# Fitting a minibinder to a formyltransferase

A leucine on a β-strand sits at the heart of this site, offering a greasy foothold among loops and exposed backbone. It belongs to phosphoribosylglycinamide formyltransferase 1 from Actinomycetota, an enzyme of purine synthesis. Every structure and outcome here comes from computer prediction, and none has been tested at the bench.

The target sequence, which may be a single domain of the enzyme: MRIAVLASGSGTILQAMIEASIPIQLVVTDRQCTAETIATHNNITLIRVERNSYGKDFDRDTYTCEVRDALIDHKIDLIAMAGFGTILNKPIYDDFSNRILNTHPSLLPSFPGWHAVEEALEYGVK

The starting binder, 66 residues long: QIPTGAEWLEDILKKRGLSIEEFEKRSKKKASRRFIESVKAIFENFKNPEDREIFQKIIEVVLDAQ

Predicted complex (target, then binder):
């Protein structure tokens, strides 16, 4: 099983997974953050997929495809979403069906595109 | 012999003094239901015992972080 961790912040879950001797092949970040330092200190491959925009002009579909392609290139079997700050949409869920674990049982992002409206209604998000 | 995803998750929770029902009560109900369904689906997708052992360690880390 080849595991990737997606993180944007402190990397608390990433650190706990490392301490439990869980094999992690890839860390993907969307920004400079402490999770990057944790990855490099533990000799885990790090890929930062930076956003070009944090505004309404953000091309989420293209961004999601870049993240997805990195995961495919590293032959990832399971994605652990561990505090990833960018909402991902349909392209990654299509290619990683039943292979994405949200490690924080909080509410999903409210509206990541058209698909998020249906998911928000299912989850009962506000 | 080979458990379902529901039986597998119930056993993990039982070692922590929980049932699936109690886990749902202790967390935001809709988020916990999604987590449970995702865990079951992933378990059924990865049938290799070695992969399931790794997946169990991940679930235990996530539960202990709650």
């Amino acid at each position: 099983m080849r595991i990737a961790v997606l993180a944007s912040g402190s990397g608390t879950i990433l650190q706990a997974m490392i301490e439990a001797s869980i094999p992690i092949q890839l860390v993907v970040t969307d920004r400079q953050c402490t999770a990057e330092t944790i990855a490099t200190h533990n000799n885990i491959t790090l890929i930062r997929v930076e956003r070009n925009s944090y505004g309404k002009d953000f091309d989420r579909d293209t961004y999601t495809c870049e993240v997805r392609d990195a995961l495919i290139d590293h032959k990832i079997d399971l994605i652990a979403m561990a505090g990833f700050g960018t909402i991902l949409n349909k392209p990654i869920y299509d290619d990683f069906s039943n292979r994405i674990l949200n490690t924080h049982p909080s509410l999903l992002p409210s509206f990541p595109g058209w698909h998020a409206v249906e998911e928000a209604l299912e989850y009962g998000v506000k | 012999q080979i458990p379902t995803g529901a039986e597998w998750l119930e056993d993990i929770l039982k070692k922590r003094g929980l049932s699936i029902e109690e886990f749902e009560k202790r967390s935001k109900k809709k988020a916990s239901r999604r987590f449970i369904e995702s865990v079951k689906a992933i378990f059924e997708n990865f049938k290799n015992p070695e992969d399931r052992e790794i997946f169990q360690k991940i679930i235990e880390v996530v539960l202990d972080a709650q």

The leucine is target L101, and the binder reaches it with F35 and I42 from helix 3 and I59 from helix 4. Helix 4 also lies along a hydrophobic patch around target A16, M17 and I22, while binder F46, in the loop between these helices, rests near the target's N-terminus. Each trial is compared with the parent sequence, the best design up to that point, and all mutations are in the binder.

## Trial 1: F35→T + D51→E

The pair leaves predicted binding about where it was. In helix 3, the small T35 gives up the phenylalanine's contact with target L101 and touches L108 instead. In helix 4, E51 stays against target M1 but loses the aspartate's hydrogen bond to its backbone, and brings a negative charge near target D77.

The binder shifts, loosening helix 3 while V61 gains target I22. The contacts do not make clear why these losses cost so little. The parent sequence stays.

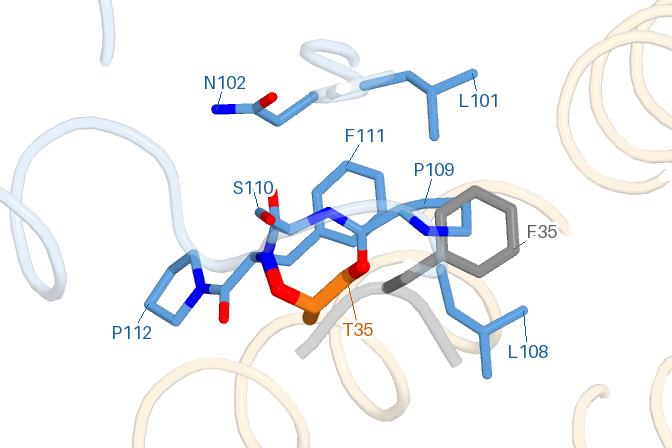
F35→T near target L101 and L108, with the old side chain in gray, the new one in orange and target residues in blue. Here and below, any dashes link polar atoms that lie close in one sampled model; the text follows the consensus of the predictions, so the two can differ.

## Trial 2: I42→H

This mutation is predicted to weaken binding sharply. The isoleucine, in helix 3, lies against target L78 and L101. Histidine leaves both leucines and hydrogen-bonds to the backbone of target N98, R99 and I100. The binder moves, so that its A41 and N45 lose target N98 and its F46 loses D77. New hydrogen bonds seem a poor exchange for a snug hydrophobic fit, and I42 is kept.

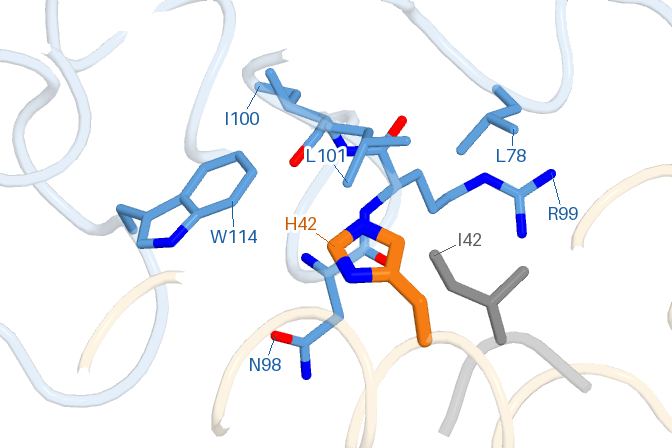
I42→H among target L78, N98, R99, I100 and L101.

## Trial 3: A41→N + F46→W

By the model, this double mutant is less likely to bind. N41, in helix 3, touches target N98 just as the alanine does. The larger change is in the loop, where F46 nestles among target M1, D77, L78 and R99, and W46 reaches only M1 as the binder resettles. The indole may be too large for that niche, though the two mutations are not tested apart. Neither is kept.

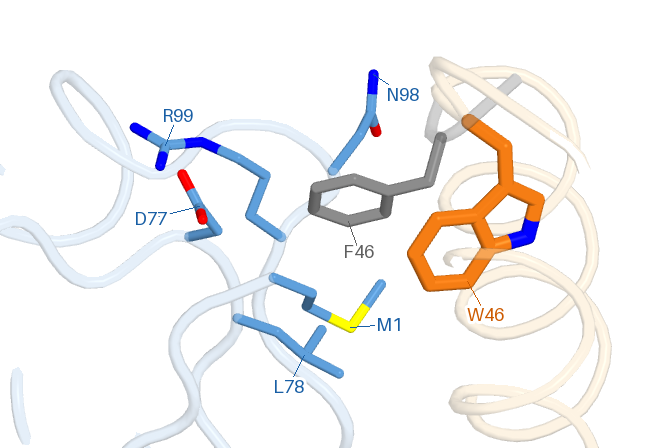
F46→W beside target M1, D77, L78 and R99.

## Trial 4: V61→I

Predicted binding hardly changes. Either side chain at this helix 4 position covers target A16 and M17, so the extra carbon finds no new partner. Nearby, binder I54 trades target M1 for I22, and binder I58 loses I3. The patch appears to tolerate a slightly larger aliphatic group without rewarding it, and V61 stays.

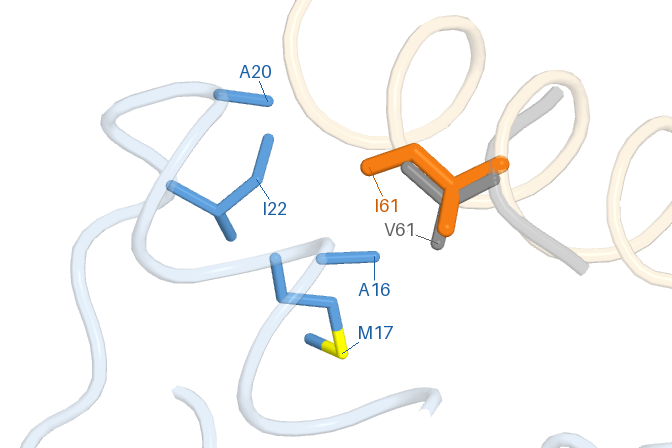
V61→I facing target A16, M17, A20 and I22.

## Trial 5: I42→F

The model makes this variant far less likely to bind. Phenylalanine keeps the isoleucine's partners, target L78 and L101, and adds N98, R99 and I100. But the binder is displaced, its S38 loses a hydrogen bond to the target I100 backbone, and its N45 leaves N98.

Since a nonpolar ring fares as badly as histidine, the trouble is probably shape as much as polarity. A side chain can touch more of the target while prying its neighbors away. The mutation is dropped.

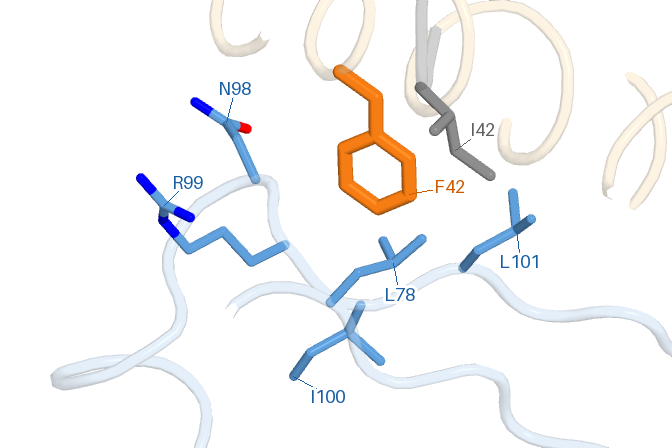
I42→F against target L78, L101 and the intervening site residues N98, R99 and I100.

## Trial 6: K30→H

There is no appreciable change in predicted binding. K30, early in helix 3, has no lasting contact with the target in this parent sequence, and histidine only grazes target L108. The binder sits a little differently, but little is made or broken at this position. The lysine remains.

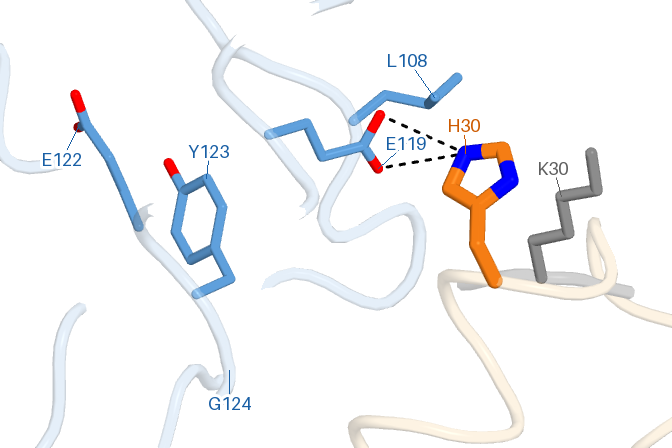
K30→H in the vicinity of target L108 and E119.

## Trial 7: E44→D

The variant is about as likely to bind as the parent sequence, by the model. Neither acid at this helix 3 position holds on to the target, and shortening the side chain preserves its charge. The binder's placement changes somewhat, without evident benefit, so E44 is retained.

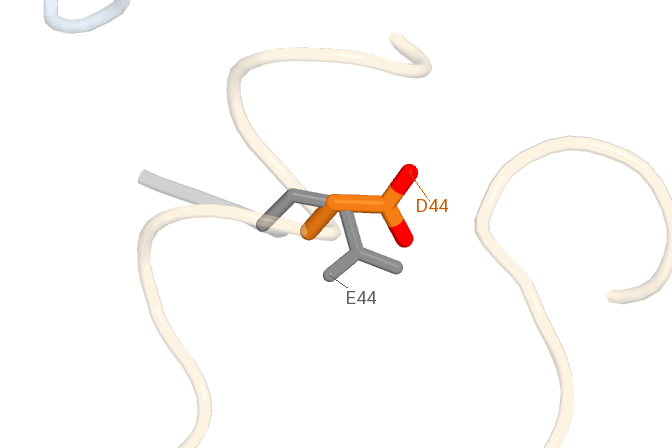
E44→D, with no target residue near enough to be drawn.

## Trial 8: F35→W

Tryptophan here is predicted to strengthen binding. It keeps the phenylalanine's contact with target L101, extends to N102 and L107, and hydrogen-bonds to the N102 backbone. An indole offers a broad nonpolar face and an NH donor, which plausibly suits a spot where leucines flank exposed backbone.

The gain comes even though binder S38 loses its bond to target I100 and binder I42 loses L78. W35 joins the parent sequence.

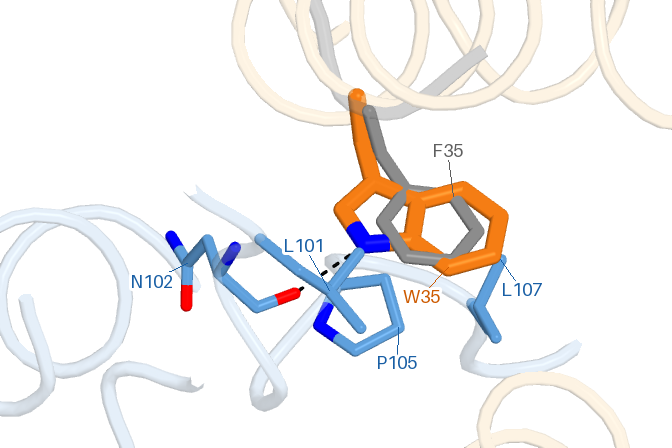
F35→W with target L101, N102, P105 and L107, the old binder overlaid on the new pose.

## Trial 9: W35→I

Isoleucine makes the design less likely to bind, by the model. It touches target L107 and L108 but gives up L101 and N102, and its side chain cannot form the backbone hydrogen bond. Hydrophobicity alone seems insufficient to replace the reach and polar group of tryptophan, which stays.

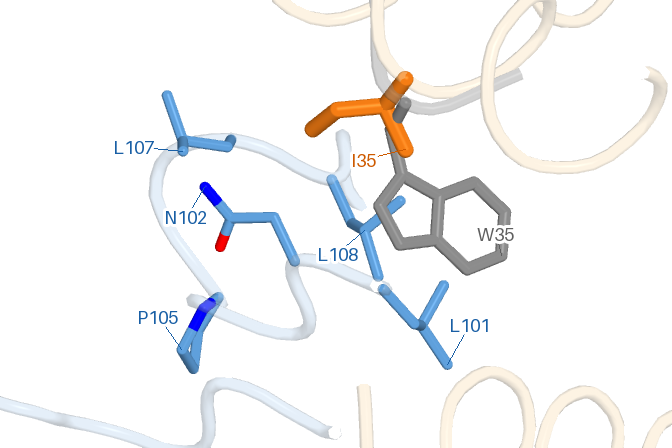
W35→I near target L101, N102, L107 and L108.

## Trial 10: R26→T + I42→Y

Together these are predicted to weaken binding. In helix 2, R26 leans on target P109 and F111, and the short threonine reaches neither. Y42 keeps the isoleucine's current partners, target N98 and L101, and adds I100 with a backbone hydrogen bond.

The binder shifts, its F23 meeting target P105 while its N45 loses N98 and its F46 loses D77 and L78. This resembles the disruption from other rings at position 42, although losing the arginine may also contribute. Both mutations are set aside.

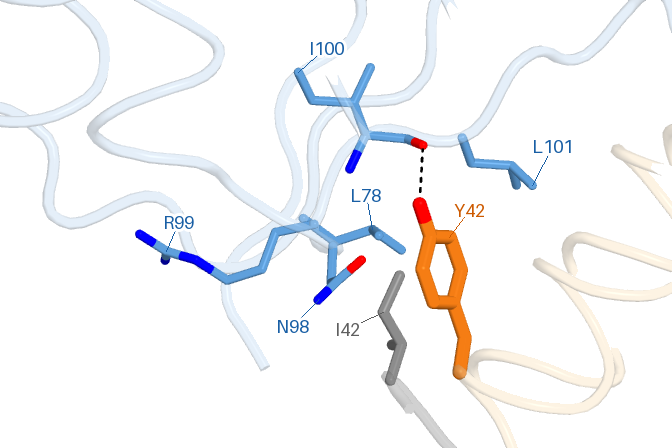
I42→Y alongside target L78, N98, I100 and L101.

## Trial 11: D51→N + K57→Q

Predicted binding is essentially unchanged. Both mutations remove a charge from helix 4 while preserving the contacts. N51 still touches target M1 and hydrogen-bonds to its backbone, and Q57 lies against target I22 as the lysine does. Geometry may matter more than charge at these positions. The parent sequence is left as it is.

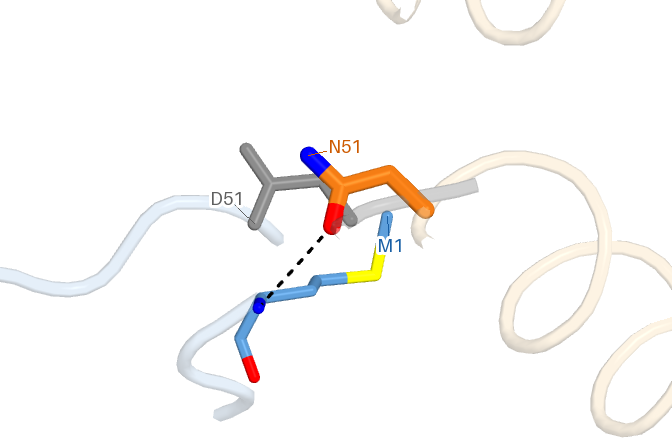
D51→N next to target M1.

## Trial 12: K29→A + Q66→Y

This combination is less likely to bind, according to the model. K29, in helix 3, only brushes target W114, and alanine loses that touch. At the binder's C-terminus, Q66 contacts target P105 and L107, whereas Y66 keeps P105, leaves L107 and hydrogen-bonds to H104. These modest changes do not clearly explain the decline or say which mutation causes it. Neither goes forward.

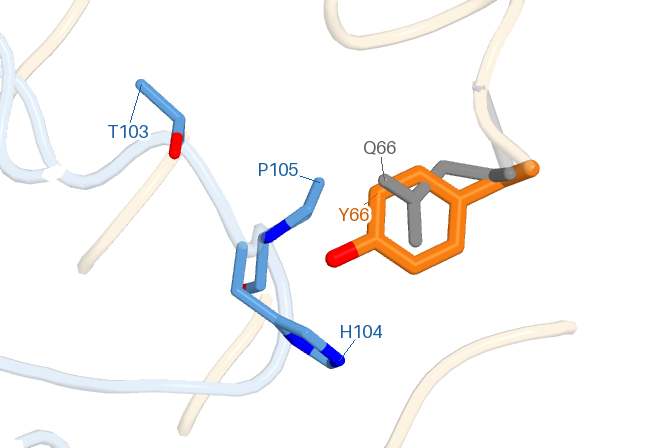
Q66→Y by target T103, H104 and P105, the old binder overlaid on the new pose.

## Trial 13: N45→P + I59→V

Weaker binding is predicted for this pair. P45, at the end of helix 3, loses the asparagine's contact with target N98, and V59, one carbon shorter than isoleucine, no longer reaches target L101 from helix 4. Binder I42 regains target L78, but binder F46 loses D77, L78 and R99.

Proline restricts the backbone and may misdirect the neighboring phenylalanine, while valine probably leaves a gap. Either could matter, and both are discarded.

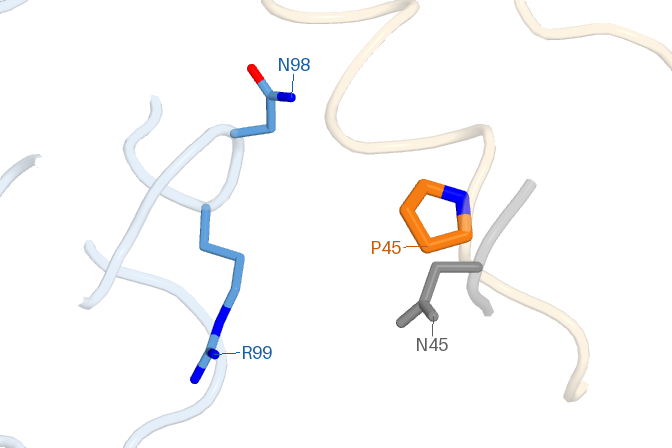
N45→P near target N98 and R99.

## Trial 14: S27→H + K28→G

By the model, this design is more likely to bind. S27, at the end of helix 2, makes no lasting contact, but histidine reaches target P105 and S106. The binder adjusts so that its F23 also meets P105, and proline rings are good partners for aromatic side chains.

Neither lysine nor glycine at loop position 28 engages the target, though glycine may ease the turn into helix 3. The credit belongs to the pair, and both enter the parent sequence.

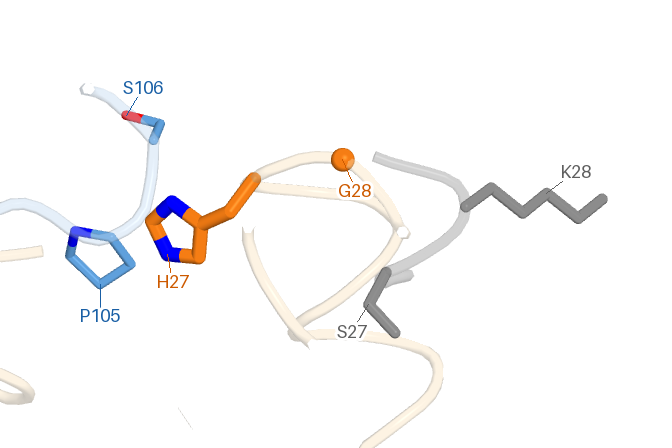
S27→H + K28→G with target P105 and S106, the old binder overlaid on the new pose.

## Trial 15: W35→A + I58→M

The prediction is for weaker binding. In this parent sequence, W35 contacts target N102 and P105 and still bonds to the N102 backbone. Alanine retains only P105, and binder H27 slips off that proline.

In helix 4, M58 keeps the isoleucine's contacts with target I3, M17 and I22 and extends to L78 and L101. Losing the indole probably outweighs whatever this adds, but methionine is never tested alone. Neither mutation is kept.

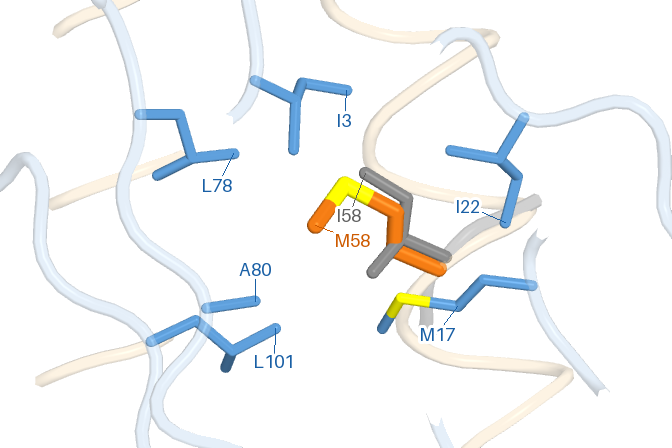
I58→M among target I3, M17, I22, L78 and L101.

## Trial 16: W35→F + D51→E

These two mutations are predicted to weaken binding. F35 merely skims target L101 and N102 and lacks the indole's hydrogen bond. E51 touches target M1 but again fails to bond to its backbone. Binder H27 also loses target P105 and S106, and binder F55 loses L101.

Since trial 8 isolates the advantage of tryptophan over phenylalanine, that reversal is the likelier cause. The parent sequence stands.

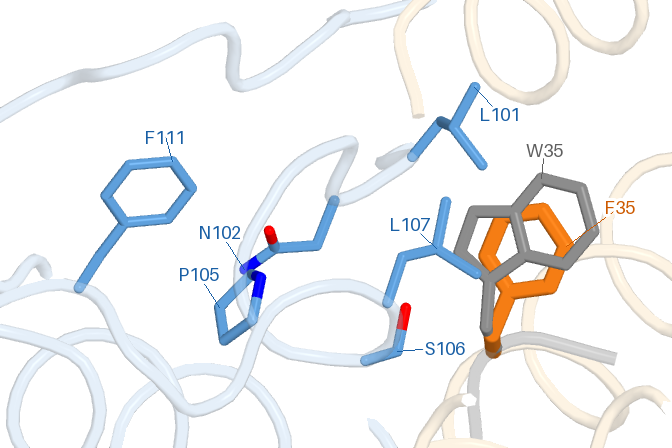
W35→F near target L101, N102, P105 and S106.

## Trial 17: K29→E + E37→D

The model sees no meaningful difference in binding. Neither helix 3 position has a steady target partner before or after mutation, which may be why even a charge reversal is tolerated. Binder H27 loses target P105 and binder F55 loses L101, without evident cost. The mutations are not adopted.

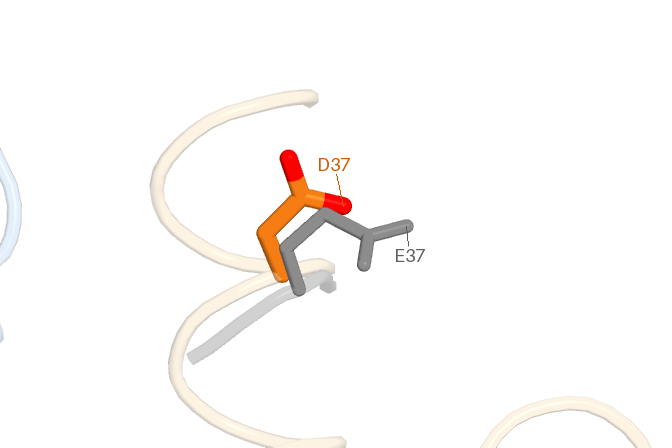
E37→D, with no target residue lying close enough to show.

## The final design

The best design is the one from trial 14, carrying S27→H + K28→G + F35→W. It is predicted to bind much more strongly than the starting binder, and the model is confident of its interface.

Its sequence: QIPTGAEWLEDILKKRGLSIEEFEKRHGKKASRRWIESVKAIFENFKNPEDREIFQKIIEVVLDAQ

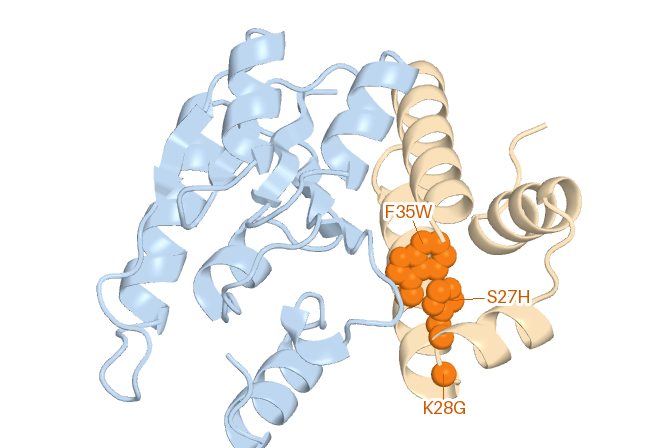
The final complex, with the target in pale blue, the binder in pale orange and side chains that differ from the start as orange spheres.

## What this target wants from a binder

The predictions favor a hydrophobic core around target L78 and L101, supplied by binder I42, F46, F55 and I59. Binder I54, I58 and V61 extend it across target M1, I3, A16, M17 and I22. At position 35 they favor tryptophan, which combines a broad face with a hydrogen bond to the target N102 backbone. Beside it, H27, introduced together with G28, joins F23 against target P105.

At the rim, either aspartate or asparagine at position 51 can bond to the target M1 backbone. Binder K30 and R34 form salt bridges with target E119 in the final model, though no trial tests the value of those bridges.

The predictions argue most strongly against rings at position 42, where compact, branched isoleucine fits best of the residues tried, and against replacing W35 with something smaller. With less certainty, since each comes with another mutation, they disfavor tryptophan at 46, proline at 45, valine at 59 and tyrosine at 66. Extra contacts from one side chain seem of little use when they pull its neighbors off the target.